# An antibody Fv against an Ssb-like OB fold protein

The target was the single-stranded DNA binding protein Ssb-like OB fold domain-containing protein from the TACK group.

Target sequence: MSDIKEGDNEINIEAEVVEKSYAREVRSKYGRVLMVADATLKDETGKITMTLWNEQVKQVMVGDKVKIENGYAKSFRNILQLSTGKYGKLTVI

Starting heavy chain (HC) and light chain (LC), each numbered sequentially: VH: QITLKESGPTLVKPTQTLTLTCTFSGFSLSTPGIRMSWIRQPPGKALEWLASINSNDAKLYNPSLKSRLTVTKDTSKNQVVLTMTNMDPVDTATYYCARLTMGVFDYWGQGTLVTVSS VL: DIQMTQSPSSLSTSVGDRVTITCRASQDILILLAWYQQKPGKAPKLLIYDASKLQSGVASRFSGSGSGTDFTFTISSLQPEDVATYFCQQYLTNSPTFGQGTKLEIK

Predicted starting complex, target first:
């Protein structure tokens, strides 16, 4: 994961969840209420922040191993963040 | 048919260490996304979560009791073990094991009453 | 630590009556609330999760509603087998906490 950079896509990693924020609500630009949380993922090369959406928030707990398929990376306020986005998938393994 | 059963001593003396075993069947701890948990209920009082463990040996403890608790597992035997040190009469409770799935406890054992007295 | 407060502490009512039990969280927990039934001498049984979703195999007379800090559990028509203590549980955090329970009896 240390090789992930802003704008990367088709990201496929396996990592441990070492931290997770409390869930909070946000509104989409279309007015829908979404559940969001931030998780810290760790592997042998480093850590990355991941944004969890809706059911992912309940699926993921601290200490889980997760698999990300077709992930996407973008910086928010100079913090690199991973997300599945519309086309990616998160699996607890 | 999912079943969970607690076993261990029903009477301990103050200062002693309690060890309880949960034996379960009908699923494996290797099932993704689940944890095995320990929860206690003092007579006539609220349930209190103690500890949880998953297949990757990730452990979570109630912060108020963390220094006294250890949870371990044996995946091949479908067992989870709770150890609680320095028992006191206020720790008298029914101790349950339960399966944690997506934040809720969907299957419970029948519980075992542990009495702490001289 | 998120405190869960239930009301009432006990309730005695008649077969066929509508029963309402409330649960209040000390902070916003979104919809991350479950309801359990515990019959005398038995382990708790999960009835409702995500505030309003019925667990598989649970009778349709049980329902839940609410979000944020205020939640309601309802039995639409009380049956004799519903004599139990009912508990709410939050799962916003990694340290789940339970309400103190509401003891339901039949008059």
């Amino acid at each position: 994961m240390s090789d992930i950079k802003e704008g990367d896509n088709e990201i496929n990693i396996e990592a441990e969840v070492v931290e997770k924020s409390y869930a909070r609500e946000v509104r989409s630009k279309y007015g829908r209420v979404l559940m969001v949380a931030d998780a810290t993922l760790k592997d042998e090369t480093g850590k990355i922040t991941m944004t969890l959406w809706n059911e992912q928030v309940k699926q993921v707990m601290v200490g889980d191993k997760v698999k990300i398929e077709n992930g996407y990376a973008k910086s928010f306020r100079n913090i690199l963040q991973l997300s599945t986005g519309k086309y990616g998938k998160l699996t607890v393994i | 048919q999912i079943t969970l059963k607690e076993s261990g001593p029903t009477l301990v003396k103050p200062t002693q260490t309690l060890t309880l075993t949960c034996t379960f069947s009908g699923f494996s701890l290797s099932t993704p996304g689940i944890r095995m948990s320990w929860i206690r209920q003092p007579p006539g009082k609220a349930l209190e979560w103690l500890a949880s463990i998953n297949s990757n040996d990730a452990k979570l403890y109630n912060p108020s009791l963390k220094s006294r608790l250890t949870v371990t597992k044996d995946t091949s035997k479908n067992q989870v073990v709770l150890t609680m040190t320095n028992m006191d009469p206020v720790d008298t409770a029914t101790y349950y094991c339960a399966r944690l799935t997506m934040g809720v406890f969907d299957y419970w054992g029948q519980g075992t009453l542990v009495t702490v007295s001289s | 630590d998120i405190q869960m407060t239930q009301s009432p502490s006990s309730l005695s009512t008649s077969v066929g009556d509508r029963v309402t039990i409330t649960c209040r969280a000390s902070q916003d927990i979104l919809i991350l609330l479950a309801w359990y039934q515990q019959k005398p001498g038995k382990a708790p049984k999960l009835l409702i999760y995500d505030a309003s979703k019925l667990q598989s195999g649970v009778a349709s007379r049980f329902s839940g509603s609410g979000s944020g800090t205020d939640f309601t559990f309802t039995i639409s028509s009380l049956q004799p087998e519903d004599v139990a203590t009912y508990f709410c549980q939050q799962y916003l955090t990694n340290s789940p906490t339970f309400g103190q329970g509401t003891k339901l009896e039949i008059k």

All structures and binding effects described here were predicted by computation, not measured in a laboratory.

## HC CDR-H1 and CDR-H2

The first candidate carried HC proline 32 to phenylalanine and was predicted to bind more loosely than the baseline, the best design so far. Proline only grazed target Val92, whereas phenylalanine lay against both Thr91 and Val92. The added contact did not explain the loss; perhaps the loop needed proline's rigidity.

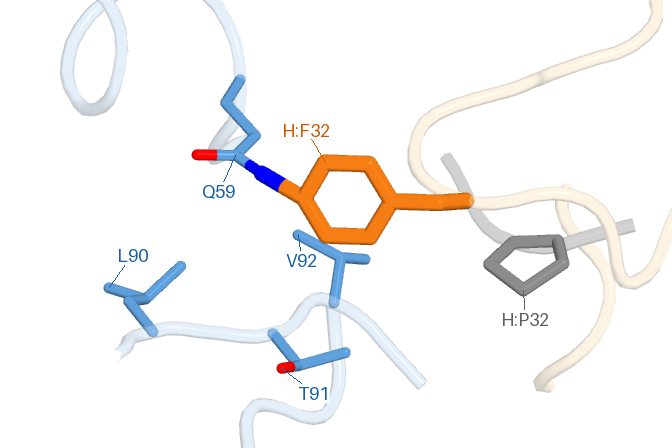
HC proline 32 (gray) to phenylalanine (orange), with target Gln59, Leu90, Thr91 and Val92 in blue. These views use one predicted model apiece and draw its polar contacts as dashes; the text goes by what most predictions agree on, which may be fewer bonds.

Once HC asparagine 56 to glutamine was introduced, modelled binding became neither tighter nor weaker. Asparagine skimmed target Lys65 and Ile93, and the longer amide settled against Ile93. HC Pro32 also met target Thr91, and HC Arg35 hydrogen-bonded to the backbone of target Gln59, without evident benefit.

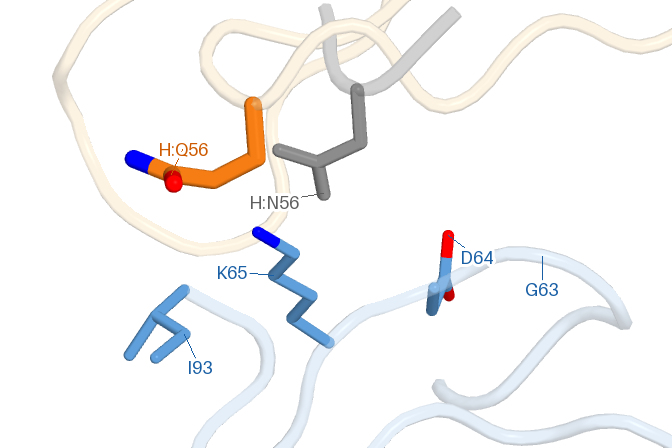
HC asparagine 56 to glutamine, near target Lys65 and Ile93.

Changing HC glycine 33 to asparagine seemed to do nothing for predicted affinity. Glycine brushed target Val92, and asparagine made only glancing contact with Gln59 and Val92, probably too little to matter.

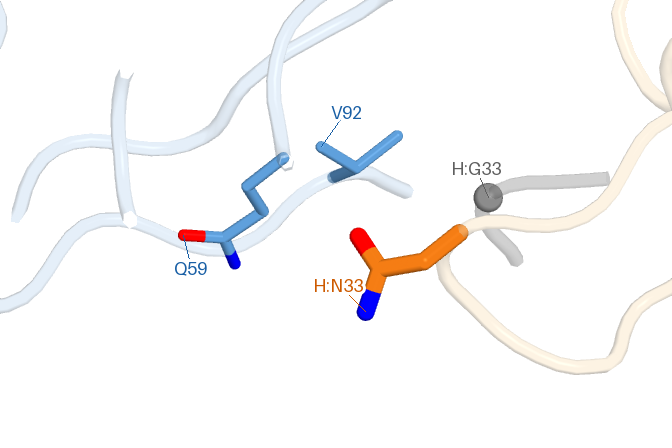
HC glycine 33 to asparagine, near target Gln59 and Val92.

## LC CDR-L3 and the HC loops

LC leucine 92 to asparagine registered as a predicted affinity gain and became the baseline. Leucine had simply rested on target Ala23. Asparagine kept that contact and added a hydrogen bond to the alanine's backbone, suggesting that this target loop offered a polar group that a hydrocarbon could not satisfy. Elsewhere, HC Leu60 gained contact with target Val62, while LC Leu30 lost target Glu25.

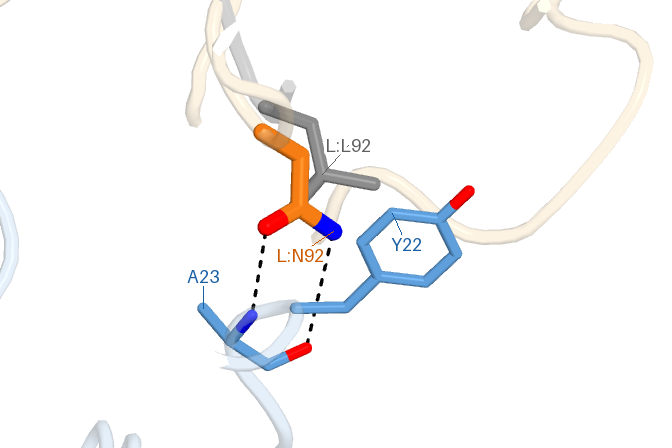
LC leucine 92 to asparagine, beside target Tyr22 and Ala23.

The candidate with HC glycine 33 to arginine was expected to associate about as readily as the baseline. Arginine reached target Gln59 and Val92, where glycine had scarcely met Val92, and LC Leu30 regained target Glu25. The cost of ordering a long, flexible side chain may have offset these contacts.

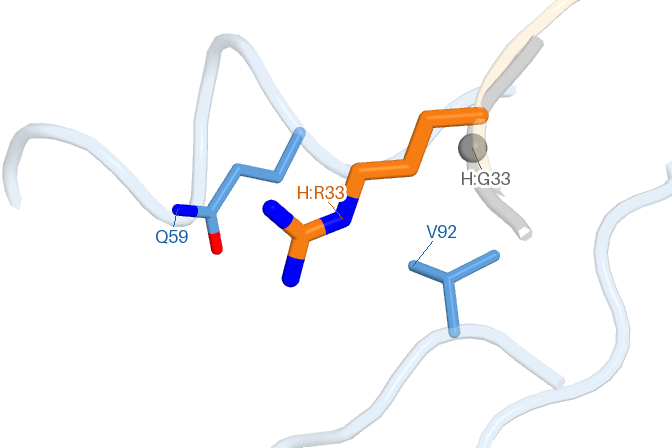
HC glycine 33 to arginine, with target Gln59 and Val92.

With HC asparagine 56 to arginine, computed binding stayed put. In this baseline, asparagine hydrogen-bonded to the backbone of target Ile93. Arginine gave up that bond and leaned on target Lys65, bringing two positive charges together. The new packing may have balanced those costs.

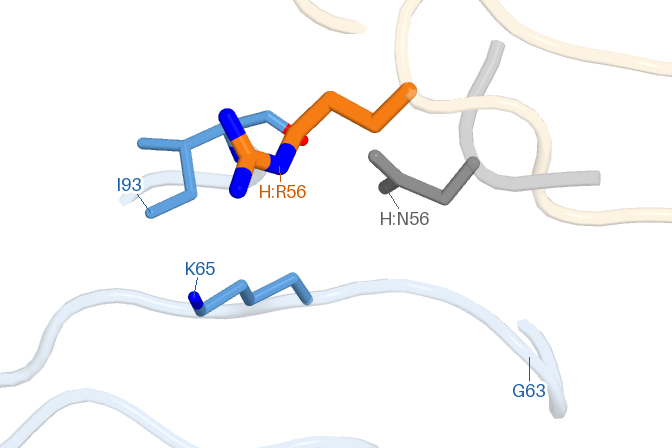
HC asparagine 56 to arginine, with target Gly63, Lys65 and Ile93.

Next came LC asparagine 92 to glutamine, and the resulting binder was predicted to be about as tight as the baseline. Glutamine preserved the contact and backbone hydrogen bond with target Ala23 and also touched Tyr22. LC Leu30 recovered target Glu25, while HC Leu60 lost target Val62. The tie supported the idea that the amide mattered more than its reach, and asparagine stayed.

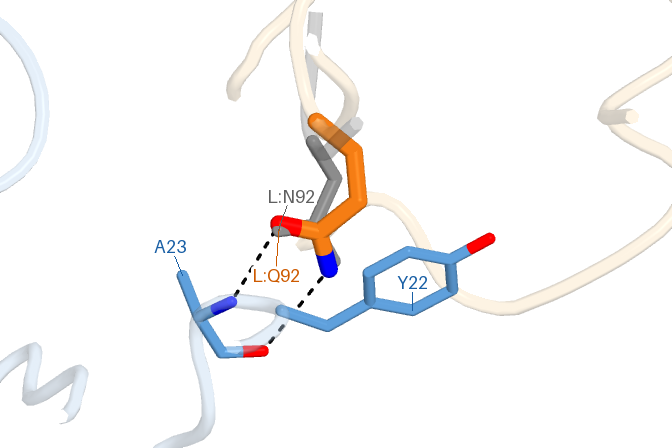
LC asparagine 92 to glutamine, beside target Tyr22 and Ala23.

Once LC tyrosine 91 to lysine and LC threonine 93 to serine were introduced together, the modelled binder became tighter, and both were carried forward. Tyrosine had grazed target Lys58, whereas the new lysine had no lasting target contact. Serine rested on target Tyr22, as threonine had.

The surroundings changed more. HC Pro32 met target Ile93, HC Asn54 hydrogen-bonded to the backbone of target Gly63, and LC Ile2 reached target Tyr22. LC Asp50 was no longer near the like charge of target Glu55, although HC Asn56 lost its bond to target Ile93 and LC Leu32 left target Lys58. A small reseating of the antibody may have produced the gain, which could not be assigned to either mutation alone.

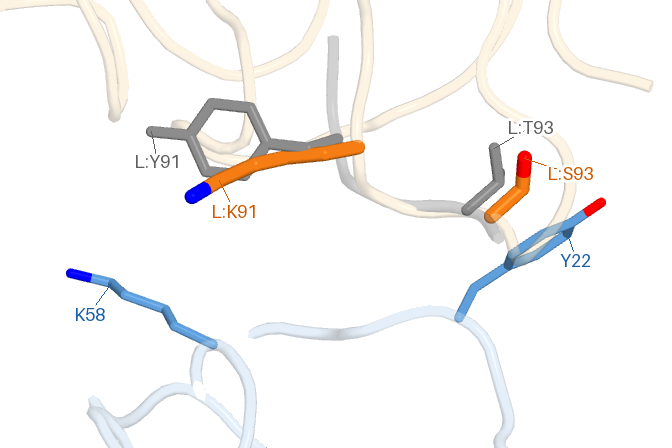
LC tyrosine 91 to lysine and threonine 93 to serine, with target Tyr22 and Lys58.

## Around target Lys58 to Lys65

Pairing HC asparagine 56 to arginine with HC leucine 100 to methionine seemed to leave predicted binding unchanged. Asparagine by now lay against target Lys65. Arginine did too, adding a salt bridge to target Glu16 that repulsion from the lysine may have cancelled. Methionine, like leucine, made a hydrophobic contact with target Met61.

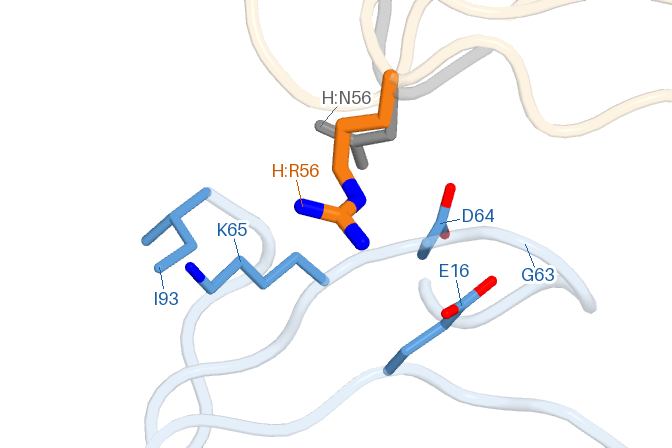
HC asparagine 56 to arginine, with target Glu16 and Lys65.

HC leucine 60 to tryptophan with LC aspartate 50 to threonine registered as a large predicted affinity loss. Tryptophan sat on target Val62, as leucine had. Threonine, being neutral, could not keep aspartate's salt bridge to target Lys58 and hardly reached that residue. The salt bridge from HC Arg35 to target Asp64 also disappeared. Lost charge pairing was a plausible cause, but the bulky ring could also have disturbed the fit, and neither mutation was tested alone.

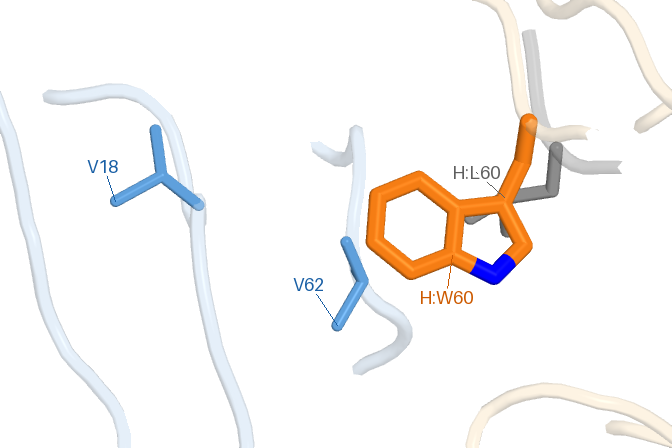
HC leucine 60 to tryptophan, near target Val18 and Val62.

The candidate bearing HC glycine 103 to arginine, in CDR-H3, was expected to associate less readily than the baseline. Glycine only brushed target Met61. Arginine pressed against target Lys20, Lys58 and Met61 and hydrogen-bonded to the Val60 backbone. Meanwhile, LC Leu32 regained target Lys58 and LC Ile31 lost target Met35. Positive charge beside target Lys20, or the loss of glycine's backbone freedom, may have outweighed the added contacts.

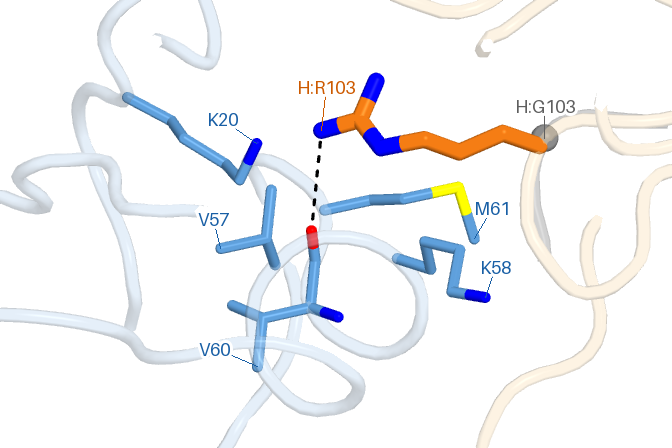
HC glycine 103 to arginine, among target Lys20, Lys58, Val60 and Met61.

With HC arginine 35 to histidine, in CDR-H1, computed binding went up, and this candidate became the baseline. Arginine had lain against target Met61, hydrogen-bonded to the Val62 backbone and formed a salt bridge with Asp64. Histidine kept the Met61 contact and engaged Asp64 through a hydrogen bond. The contacts alone did not explain the gain; a compact ring may have been cheaper to immobilize and strip of water than a long, charged chain.

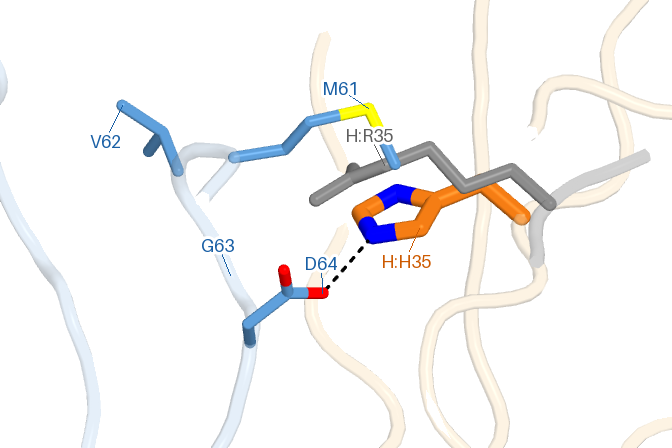
HC arginine 35 to histidine, with target Met61, Val62 and Asp64.

## The LC loops and the HC glycines

The next candidate carried LC glutamine 55 to histidine and was predicted to bind about as tightly as the baseline. Neither side chain at this CDR-L2 position made a persistent target contact, which probably explained the indifference.

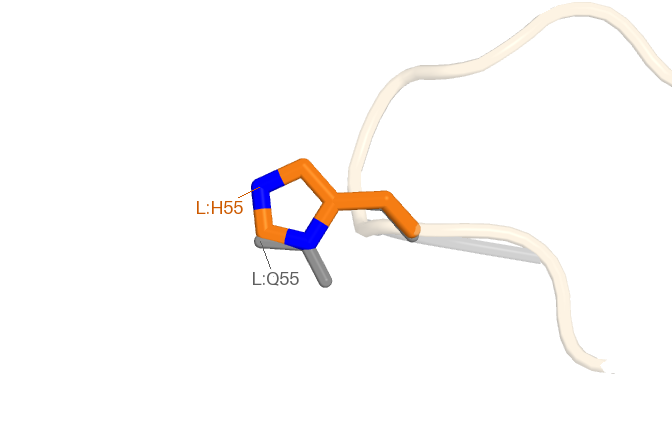
LC glutamine 55 to histidine, with no target residue close enough to draw.

Once LC leucine 30 to glutamine was introduced in CDR-L1, modelled binding was neither stronger nor weaker. Both side chains lay across target Ala23, Arg24, Glu25 and Met35. This mixed polar and nonpolar patch apparently accepted either chemistry at a similar size.

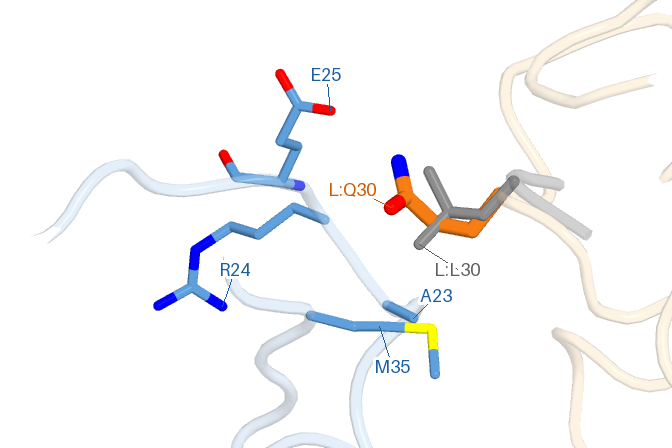
LC leucine 30 to glutamine, against target Ala23, Arg24, Glu25 and Met35.

Combining HC glycine 33 to leucine with HC glycine 103 to asparagine seemed to hurt predicted binding. HC Gly33 had skimmed target Met61, Asp64 and Val92, and leucine settled on Val92. Asparagine firmed up the faint contact of HC Gly103 with target Met61 and hydrogen-bonded to the backbone of target Lys58. The contacts offered no clear reason for the loss. Earlier single mutations pointed to HC position 103 as the less tolerant site, but this pair could not prove it.

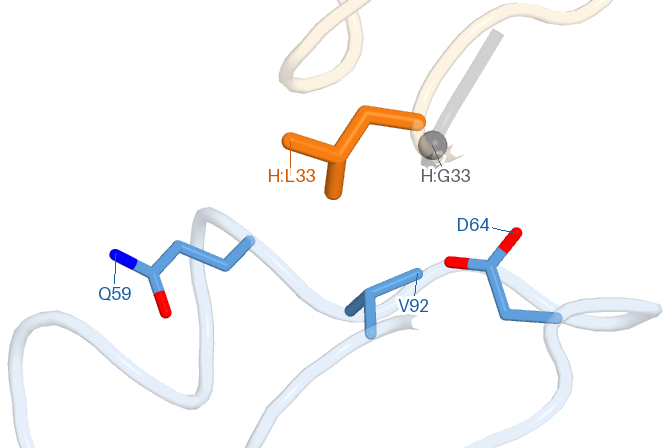
HC glycine 33 to leucine, near target Gln59, Asp64 and Val92.

LC asparagine 94 to glutamine, in CDR-L3, registered as neutral for predicted affinity. Asparagine hydrogen-bonded to the backbone of target Lys20, whereas glutamine rested on target Val62 and bonded to its backbone instead. One bond apparently stood in for the other, and the baseline was kept.

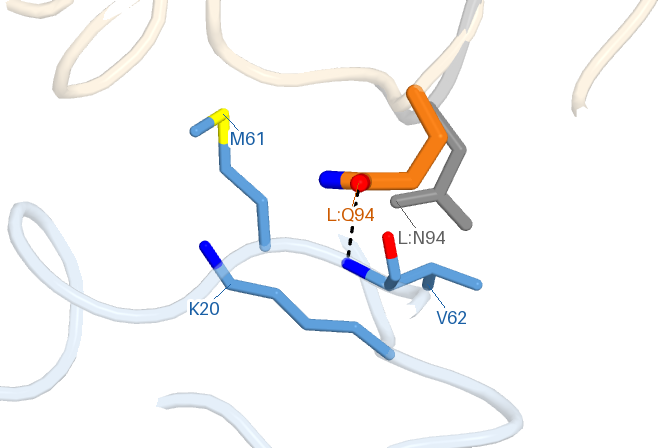
LC asparagine 94 to glutamine, with target Lys20, Met61 and Val62.

## The whole interface

The best design combined HC His35 with LC Lys91, Asn92 and Ser93, and was predicted to bind far better than the start, with a confidently modelled interface.

Final sequence: VH: QITLKESGPTLVKPTQTLTLTCTFSGFSLSTPGIHMSWIRQPPGKALEWLASINSNDAKLYNPSLKSRLTVTKDTSKNQVVLTMTNMDPVDTATYYCARLTMGVFDYWGQGTLVTVSS VL: DIQMTQSPSSLSTSVGDRVTITCRASQDILILLAWYQQKPGKAPKLLIYDASKLQSGVASRFSGSGSGTDFTFTISSLQPEDVATYFCQQKNSNSPTFGQGTKLEIK

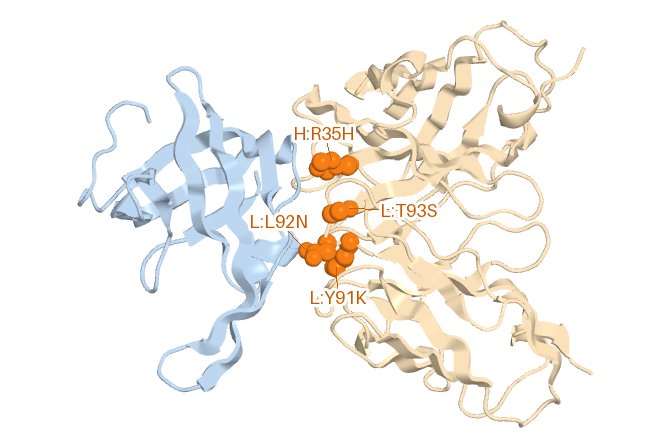
The final complex, with the target pale blue, the binder pale orange and side chains that differ from the start as orange spheres.

On the HC, the predictions favored histidine over arginine at position 35, facing target Met61 and Asp64. Hydrophobic contacts accompanied it: HC Leu100 on target Met61, HC Leu60 on target Val62, and HC Met102 on target Lys58 and Gln59. On the LC, they favored an amide at position 92 for the backbone of target Ala23, along with lysine 91 and serine 93 as a pair. LC residues 30 to 32 covered target Met35, and the acidic LC Asp50 paired with target Lys58.

The substitutions tried singly at HC positions 33 and 56 and LC positions 30, 55 and 94 made little difference. The predictions disfavored phenylalanine in place of HC Pro32, arginine in place of HC Gly103, replacing HC Gly33 and Gly103 together and, most strongly, removing the charge of LC Asp50 while enlarging HC Leu60.